The starting design is an antibody Fv modelled against a HEPN domain-containing protein from Chloroflexota, where it sits across a mostly helical surface.

Target sequence: MSRFIPAAERIRRAHKLILKARDLPVPAEFGKYNLTYIAEVKDLLQQARDLVKFIPYTPTATDEMKAEVKQIFEDADLANQELLH

Starting design: VH: DVQLQESGPSLVKPSQTLSLTCSVTGDSVSNKRRSWIRKFPGNRLEYMGFVGQDGKAYYNPSLKSRISITRDTSKNQYYLDLNSVTTEDTATYYCANYNYDYWGQGTLVTVSA VL: DIVLTQSPATLSVTPGNSVSLSCRASQSVVFLLHWYQQKSHESPRLLIKYADERLSGIPSRFSGSGSGTDFTLSINSVETEDFGMYFCQQTRQTYSTFGGGTKLEIK

Structure prediction before any mutation:
Amino acid sequence: MSRFIPAAERIRRAHKLILKARDLPVPAEFGKYNLTYIAEVKDLLQQARDLVKFIPYTPTATDEMKAEVKQIFEDADLANQELLH
Amino acid sequence: DVQLQESGPSLVKPSQTLSLTCSVTGDSVSNKRRSWIRKFPGNRLEYMGFVGQDGKAYYNPSLKSRISITRDTSKNQYYLDLNSVTTEDTATYYCANYNYDYWGQGTLVTVSA
Amino acid sequence: DIVLTQSPATLSVTPGNSVSLSCRASQSVVFLLHWYQQKSHESPRLLIKYADERLSGIPSRFSGSGSGTDFTLSINSVETEDFGMYFCQQTRQTYSTFGGGTKLEIK
């Protein structure tokens, strides 16, 4: 592990992971109850959360960064609800 | 592949309910957020709301007391009901996908006595 | 709500010239900003998604740039088929909002 990823780039990647989860094809077999689909959605959403979860606790975190991280967690929770329920 | 098609009346009287149907082909209606958008005379677009993949609806706050968006997965359709219309609701109404790459052709609805 | 302000409201251009259309957001939309073209009597057509991703089938003379609050749609060497309305849209919020549009017209 030798690479630092700036907070702005972590935020961008987290948004892209949530969008990727929303773009996953819903399987013909079992639809949203397909276990591989469920696991893949949850994994992408958790990766998005993990990218940004420590940003608010850094010394340089701005109020804007904290608000954006909160938004990403809300977006991930909404995606989980919409896609899997 | 994917097509969306609006249908419904082109003329509605004030105080009545405007009801439109969007028929979806080439995809299941439950696979994407399904939106309603309208374009007023003068080219202003207004996002009205959507029904989510889980069947819950979310509305533009300016319309919240008057709007209902629902779907029927067995018919592969979703619907707009807009209550208590006035002449200010005259617009072209579009159905569209979440990623907005597919729009219906639009249907002009005139609200007039 | 995030307000999107498009400028100019009208842009007159001679075919062959290049133009830039502006969209400014009242708060950051990160990269969740999309560009549409709408010609008379047609549905909106998505040109650019996520600030700079041109959709398949869209001519390479269209390009998008920007992030945060300031976004630009560029059209190199405008062709007569390009005239019409252009709208930006943000999808950072649960409800989307649209800009007021820029009319691109022949000079």
């Amino acid at each position: 592990m030798s690479r630092f990823i700036p907070a702005a780039e972590r935020i961008r990647r987290a948004h892209k992971l949530i969008l990727k989860a929303r773009d996953l094809p819903v399987p013909a077999e079992f639809g949203k109850y397909n276990l591989t689909y469920i696991a893949e959605v949850k994994d992408l959403l958790q990766q998005a959360r993990d990218l940004v979860k420590f940003i608010p606790y850094t010394p340089t975190a701005t109020d804007e960064m904290k608000a954006e991280v909160k938004q990403i967690f809300e977006d991930a929770d909404l995606a989980n609800q919409e896609l899997l329920h | 592949d994917v097509q969306l098609q609006e249908s419904g009346p082109s003329l509605v009287k004030p105080s009545q309910t405007l009801s439109l149907t969007c028929s979806v082909t080439g995809d299941s209606v439950s696979n994407k957020r399904r939106s309603w958008i309208r374009k007023f005379p003068g080219n202003r677009l207004e996002y009205m709301g959507f029904v989510g993949q889980d069947g819950k609806a979310y509305y533009n706050p300016s319309l919240k007391s008057r709007i209902s968006i629902t779907r029927d997965t067995s018919k592969n359709q979703y619907y707009l009901d807009l209550n208590s219309v006035t002449t200010e609701d005259t617009a072209t109404y579009y159905c569209a996908n979440y990623n907005y790459d597919y729009w219906g052709q639009g249907t002009l609805v005139t609200v007039s006595a | 709500d995030i307000v999107l302000t498009q400028s100019p409201a009208t842009l007159s251009v001679t075919p062959g010239n290049s133009v830039s259309l502006s969209c400014r957001a009242s708060q950051s939309v990160v990269f969740l900003l999309h560009w549409y073209q709408q010609k008379s009597h047609e549905s909106p057509r998505l040109l650019i998604k996520y600030a700079d991703e041109r959709l398949s089938g869209i001519p390479s003379r269209f390009s998008g740039s920007g992030s945060g609050t300031d976004f630009t749609l560029s059209i190199n060497s405008v062709e007569t088929e390009d005239f019409g309305m252009y709208f930006c849209q943000q999808t950072r919020q649960t409800y989307s909002t649209f800009g007021g549009g820029t009319k691109l017209e022949i000079k």

All structures and binding effects here are model predictions, so experiments might show something different. Binder residues are marked HC (heavy chain) or LC (light chain), and unmarked residues belong to the target. Numbering is sequential along each chain.

LC F31 lies against target R12, H15, K16 and L19, flanked by LC V30 on H15 and LC Y50 on L19. Salt bridges join LC E53 to K16, LC R92 to E68 and HC R33 to E82. HC D54 meets Q81 and E82, HC N31 rests on V26, and HC Y98 leans on R22.

## Candidate 1

The swaps are HC F50P, LC V30I and LC T94N. HC F50 grazes target E82, LC V30 touches H15, and LC T94 brushes L78. This variant's predicted binding falls far short of the starting design's, so the start remains the template, the best design so far and the base for further swaps.

No reliable pose emerges. Proline may distort the strand supporting CDR-H2, but its effect is not isolated.

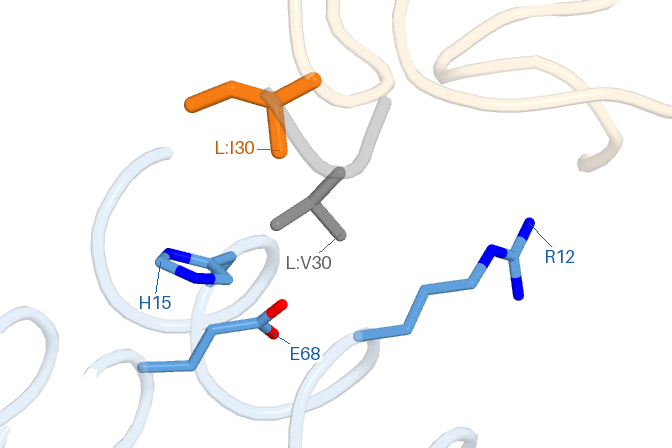
LC V30I near target R12, H15 and E68, with the old side chain gray, the new one orange and target residues blue. Each close-up shows one of several predicted models, with close polar atoms joined by dashes; some don't hold up in repeat predictions, and the text doesn't count them.

## Candidate 2

HC K32D comes with LC F31Y. The lysine has no steady contact, while the phenylalanine covers target R12, H15, K16 and L19. Modelled binding is much weaker than the template's.

The complex cannot be placed with confidence. Either the charge reversal or the cost of burying a new hydroxyl could be responsible.

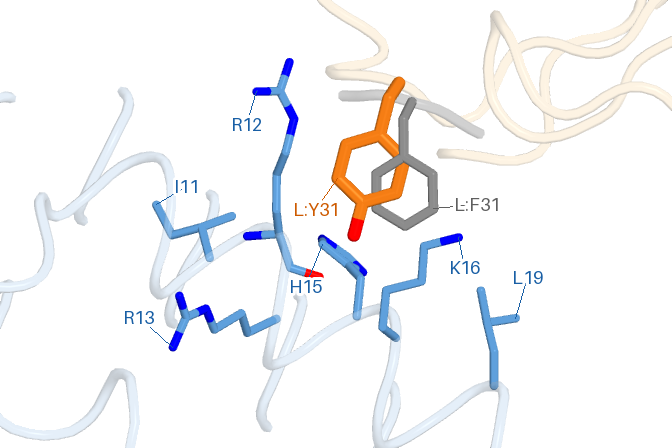
LC F31Y laid onto the template's pose, near target R12, H15, K16 and L19.

## Candidate 3

LC Y50E replaces a ring resting on target L19. Per the model, it probably impairs recognition severely.

There is no dependable pose to inspect, but a charged carboxylate is likely a poor substitute for an aromatic face against leucine.

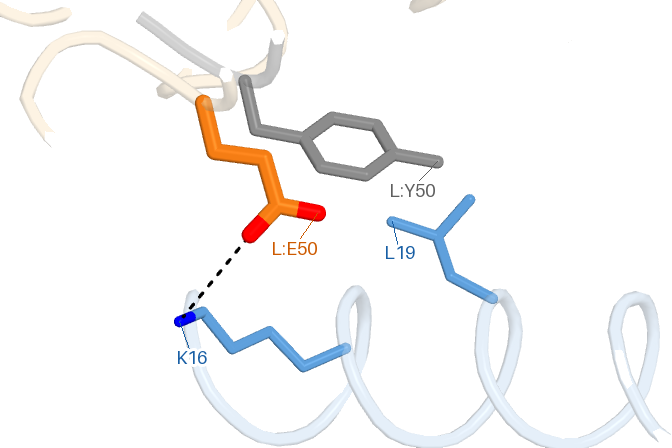
LC Y50E beside target K16 and L19.

## Candidate 4

This candidate combines HC N31D, HC R33T and LC R92N. HC N31 touches target V26, HC R33 pairs with E82 while lying near the like-charged R22, and LC R92 pairs with E68. The computed binding call is a large loss.

The pose is unresolved. Giving up the salt bridges plausibly outweighs any relief of repulsion from R22, though the swaps cannot be separated.

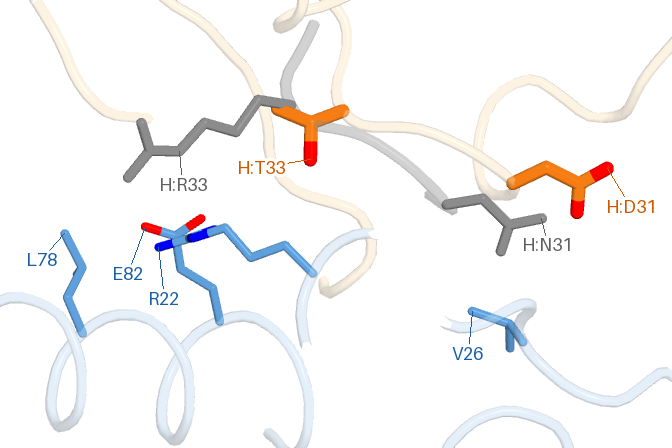
HC R33T and HC N31D laid onto the template's pose, with target R22, V26, L78 and E82.

## Candidate 5

The swaps are HC D54N, HC K56N and LC V30Y. HC D54 hydrogen-bonds to target Q81 and lies against E82, bonding backbone to backbone. HC K56 skims Q81, and LC V30 touches H15. The model expects binding to fall.

HC N54 still touches E82 but lacks those hydrogen bonds, and HC N56 has no steady partner. LC Y30 reaches A8 and I11 instead of H15, while LC F31 loses K16 and L19. HC Q53 gains R22 and L83, and HC Y98 gains L19. The bulky LC Y30 may be shifting the light chain off its patch.

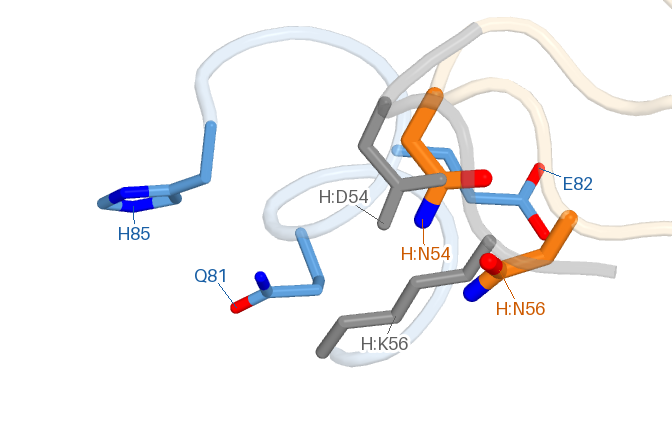
HC D54N and HC K56N near target Q81, E82 and H85.

## Candidate 6

HC D54N now comes with HC D101A and LC L32F. HC D54 bonds to target Q81 and E82, HC D101 has no steady contact, and LC L32 only just reaches H15 and L19. This variant is predicted to outperform the template, and all three swaps carry forward.

LC F32 settles against H15 and L19, although LC F31 loses L19. HC N54 keeps the E82 contacts but drops Q81. HC Q53 meets L83, and LC R92 adds contact with Q71 and a salt bridge to D75. The larger ring plausibly fills a gap, but no swap can take sole credit.

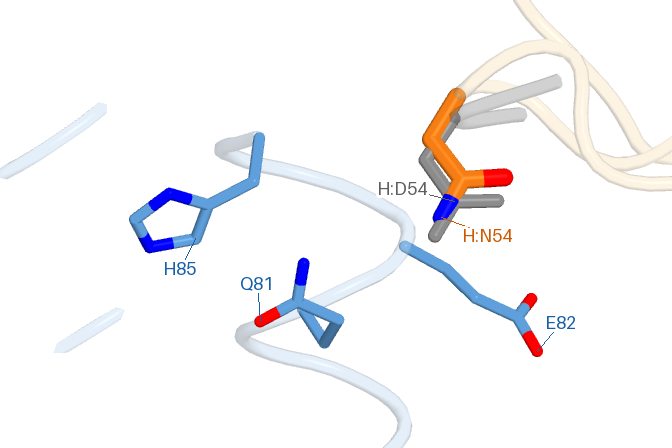
HC D54N beside target Q81, E82 and H85.

## Candidate 7

The swaps are HC N31M, LC F32S and LC R92Y. HC N31 touches target V26, LC F32 covers H15 and L19, and LC R92 engages E68, Q71 and D75. Computed binding is far weaker than the template's.

No trustworthy pose results. Serine probably leaves a hollow where the ring sat, and tyrosine offers the acidic patch no positive charge.

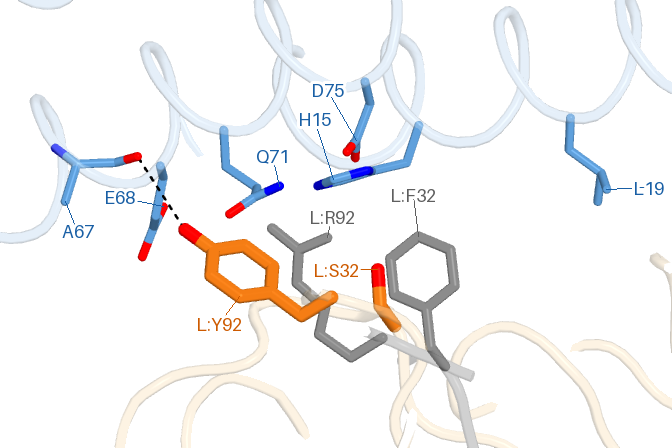
LC R92Y and LC F32S with target H15, L19, E68, Q71 and D75.

## Candidate 8

HC K56N changes a residue with no steady target contact in this template. Per the model, it probably leaves recognition intact, and the template stays.

Asparagine finds no partner either, suggesting that the charge here is dispensable.

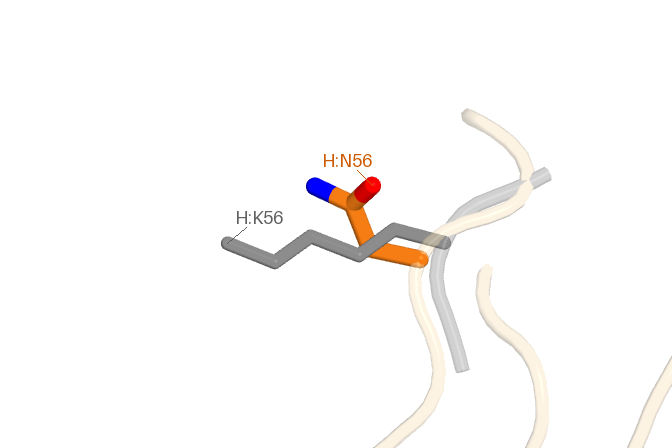
HC K56N, with no target residue close enough to draw.

## Candidate 9

HC K56N is paired with LC V29I, and neither original residue holds onto the target. The predicted binding call is no real change, so neither swap is kept.

The new side chains also make no steady contact, which likely explains the tolerance.

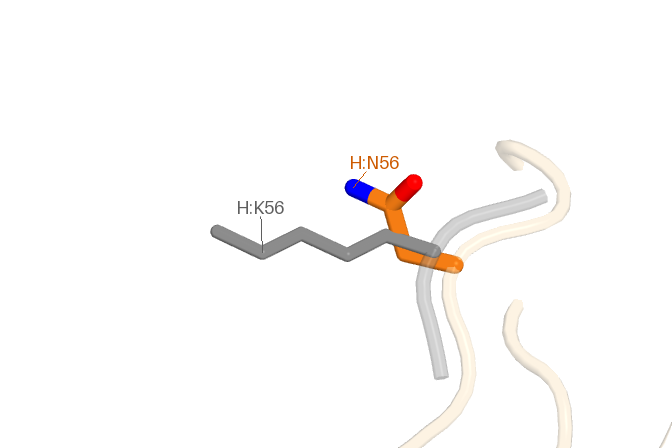
HC K56N in this pairing, with no target residue in drawing range.

## Candidate 10

LC F31H and LC F32Q replace neighbouring rings, the first on target R12, H15 and K16, the second on H15 and L19. The model expects binding to fall sharply.

LC H31 keeps the same partners. LC Q32 touches and hydrogen-bonds to H15 but loses L19, and LC R92 loses its bridge to D75. A new polar bond apparently cannot replace hydrophobic coverage of this helix.

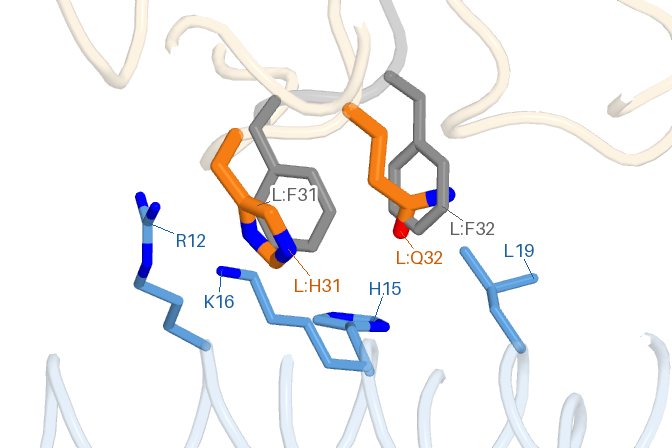
LC F31H and LC F32Q with target R12, H15, K16 and L19.

## Candidate 11

LC F31L alone replaces the ring spanning target R12, H15 and K16. In the prediction, this variant underperforms the template by a wide margin.

Leucine reaches only R12, and the bridge from LC R92 to D75 goes again. Hydrophobicity alone seems insufficient, as the site appears to suit a broad, flat ring.

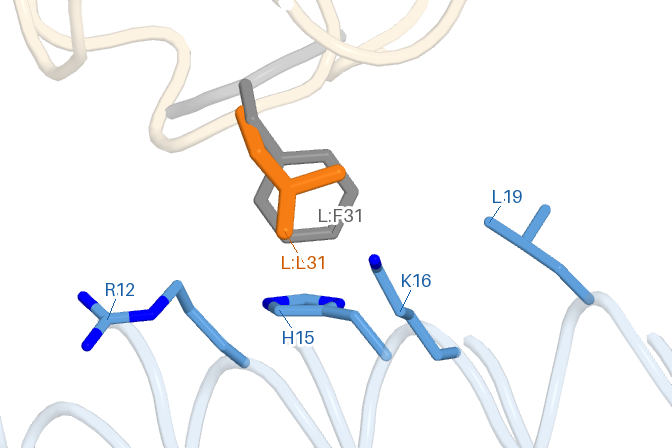
LC F31L beside target R12, H15, K16 and L19.

## Candidate 12

LC V29I is tried alone, at a position without steady target contact. Its modelled binding is on par with that of the template, which stays.

Isoleucine does not engage the target either, so its extra bulk is probably accommodated harmlessly.

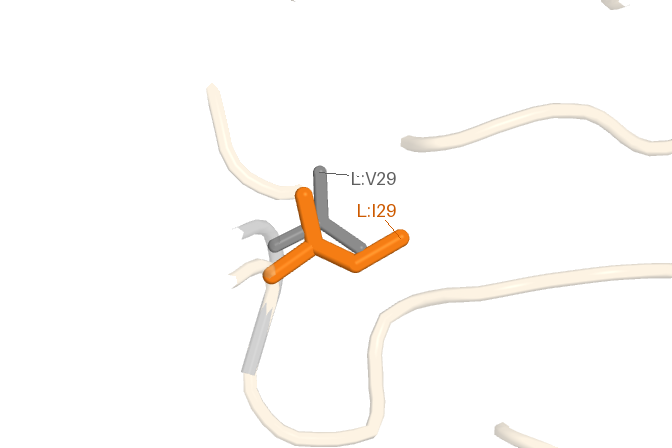
LC V29I, with no target residue near enough to show.

## Candidate 13

LC T91V and LC Y95N alter CDR-L3 residues that lack steady target contacts. Per the model, the pair probably enhances recognition, and both join the template.

Neither new residue engages the target, and LC R92 loses its touch on Q71. The contacts do not explain this gain.

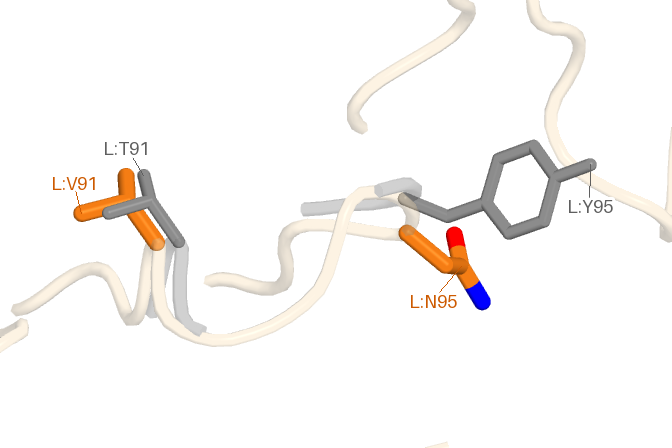
LC T91V and LC Y95N, with no target residue close enough to draw.

## Candidate 14

HC N31Y replaces the asparagine resting on target V26. The computed binding call is a gain, and the swap enters the template.

Tyrosine keeps V26 and hydrogen-bonds to the backbone of P27. HC Q53 also gains hydrogen bonds to Y37 and the L83 backbone. The longer, rigid side chain likely anchors this target loop and helps seat the heavy chain.

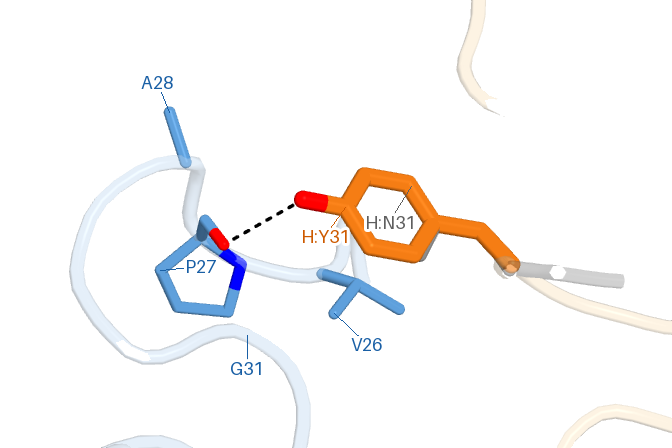
HC N31Y near target V26, P27, A28 and G31.

## Candidate 15

HC Y31Q exchanges the tyrosine that meets target V26 and the P27 backbone. The model expects binding to drop.

Glutamine retains only V26. The bonds from HC Q53 to the L83 backbone and from HC N54 to the E82 backbone also disappear. Like the original asparagine, this amide seems unable to match tyrosine's reach.

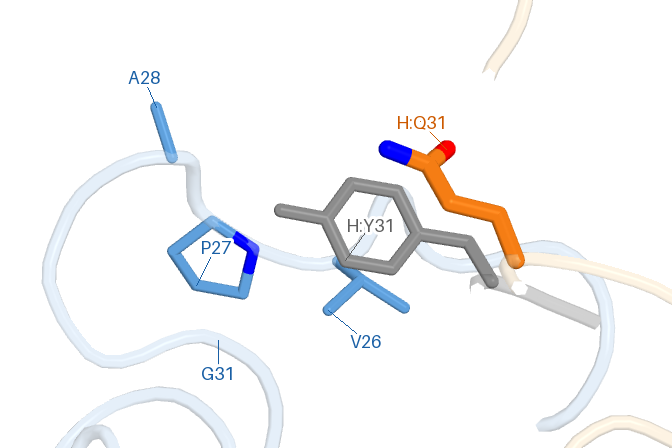
HC Y31Q near target V26, P27, A28 and G31.

## Candidate 16

HC K32T comes with HC Q53Y. In the current template, HC K32 hydrogen-bonds to the backbone of target R22 and L24, while HC Q53 bonds to Y37 and the L83 backbone. Predicted binding trails the template's badly.

The model settles on no clear pose. Threonine is probably too short for lysine's bonds, and tyrosine may crowd glutamine's site; either could account for the loss.

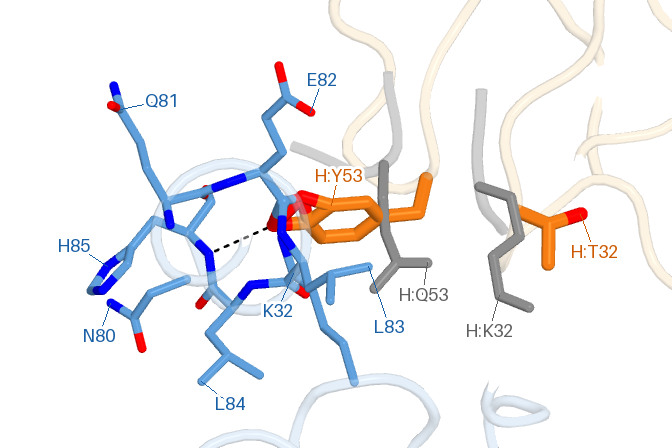
HC Q53Y and HC K32T with target K32 and the stretch from N80 to H85.

## Candidate 17

HC Y98R replaces a tyrosine that now lies against target D23 and hydrogen-bonds to it. Expected binding is much weaker than the template's.

Despite its complementary charge, arginine makes no steady contact. HC K32 loses its bonds to R22 and L24, and HC Q53 loses Y37 while gaining contact with E82. Loss of the ring, perhaps with repulsion from R22, may unsettle the heavy chain.

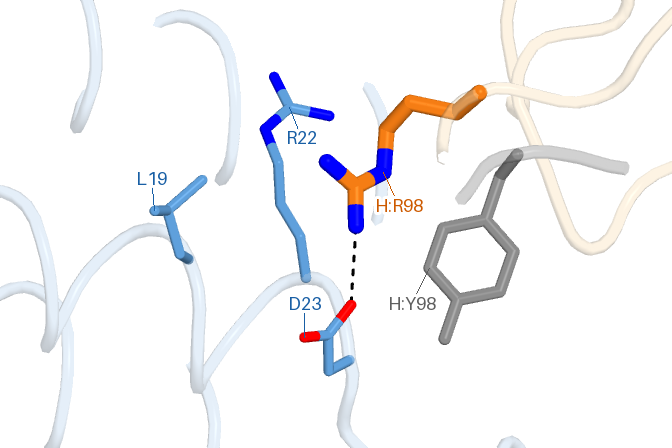
HC Y98R beside target L19, R22 and D23.

## The final design and what the target wants

Candidate 14 is the overall best, with a confidently modelled interface and predicted binding far better than the start's. It carries HC N31Y, HC D54N, HC D101A, LC L32F, LC T91V and LC Y95N.

Final sequence: VH: DVQLQESGPSLVKPSQTLSLTCSVTGDSVSYKRRSWIRKFPGNRLEYMGFVGQNGKAYYNPSLKSRISITRDTSKNQYYLDLNSVTTEDTATYYCANYNYAYWGQGTLVTVSA VL: DIVLTQSPATLSVTPGNSVSLSCRASQSVVFFLHWYQQKSHESPRLLIKYADERLSGIPSRFSGSGSGTDFTLSINSVETEDFGMYFCQQVRQTNSTFGGGTKLEIK

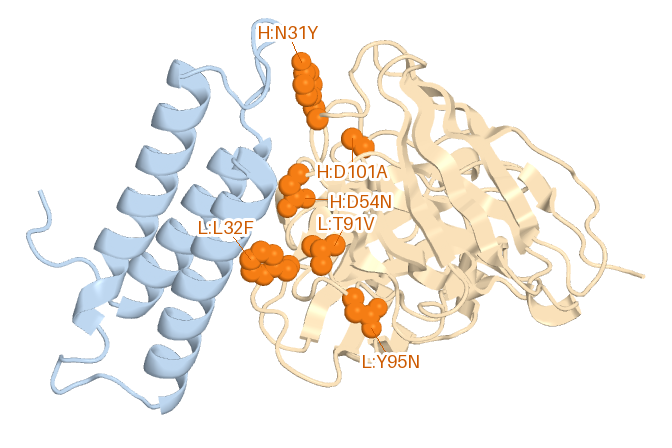
The whole final complex, with the target pale blue, the binder pale orange and side chains that differ from the start as orange spheres.

The predictions favor aromatic coverage of the target helix from R12 to L19, using phenylalanines at LC 31 and LC 32 and tyrosine at LC 50. Complementary charges accompany it: LC E53 for K16, LC R92 for E68 and D75, and HC R33 for E82, although none is tested alone.

On the heavy chain, they favor well-placed hydrogen bonders, often directed at target backbone. HC Y31 serves V26 and P27, HC K32 serves R22 and L24, HC Q53 serves Y37 and L83, and HC Y98 serves D23. HC N54 bonds to E82 through its own backbone. HC 56 and LC 29 tolerate the modest swaps tried.

The predictions argue against smaller or more polar replacements for the light-chain phenylalanines, glutamate at LC 50, arginine at HC 98 and an amide in place of HC Y31. Removing the salt-bridging arginines or putting a large ring at LC 30 also looks unfavorable, though that evidence comes only from combined swaps.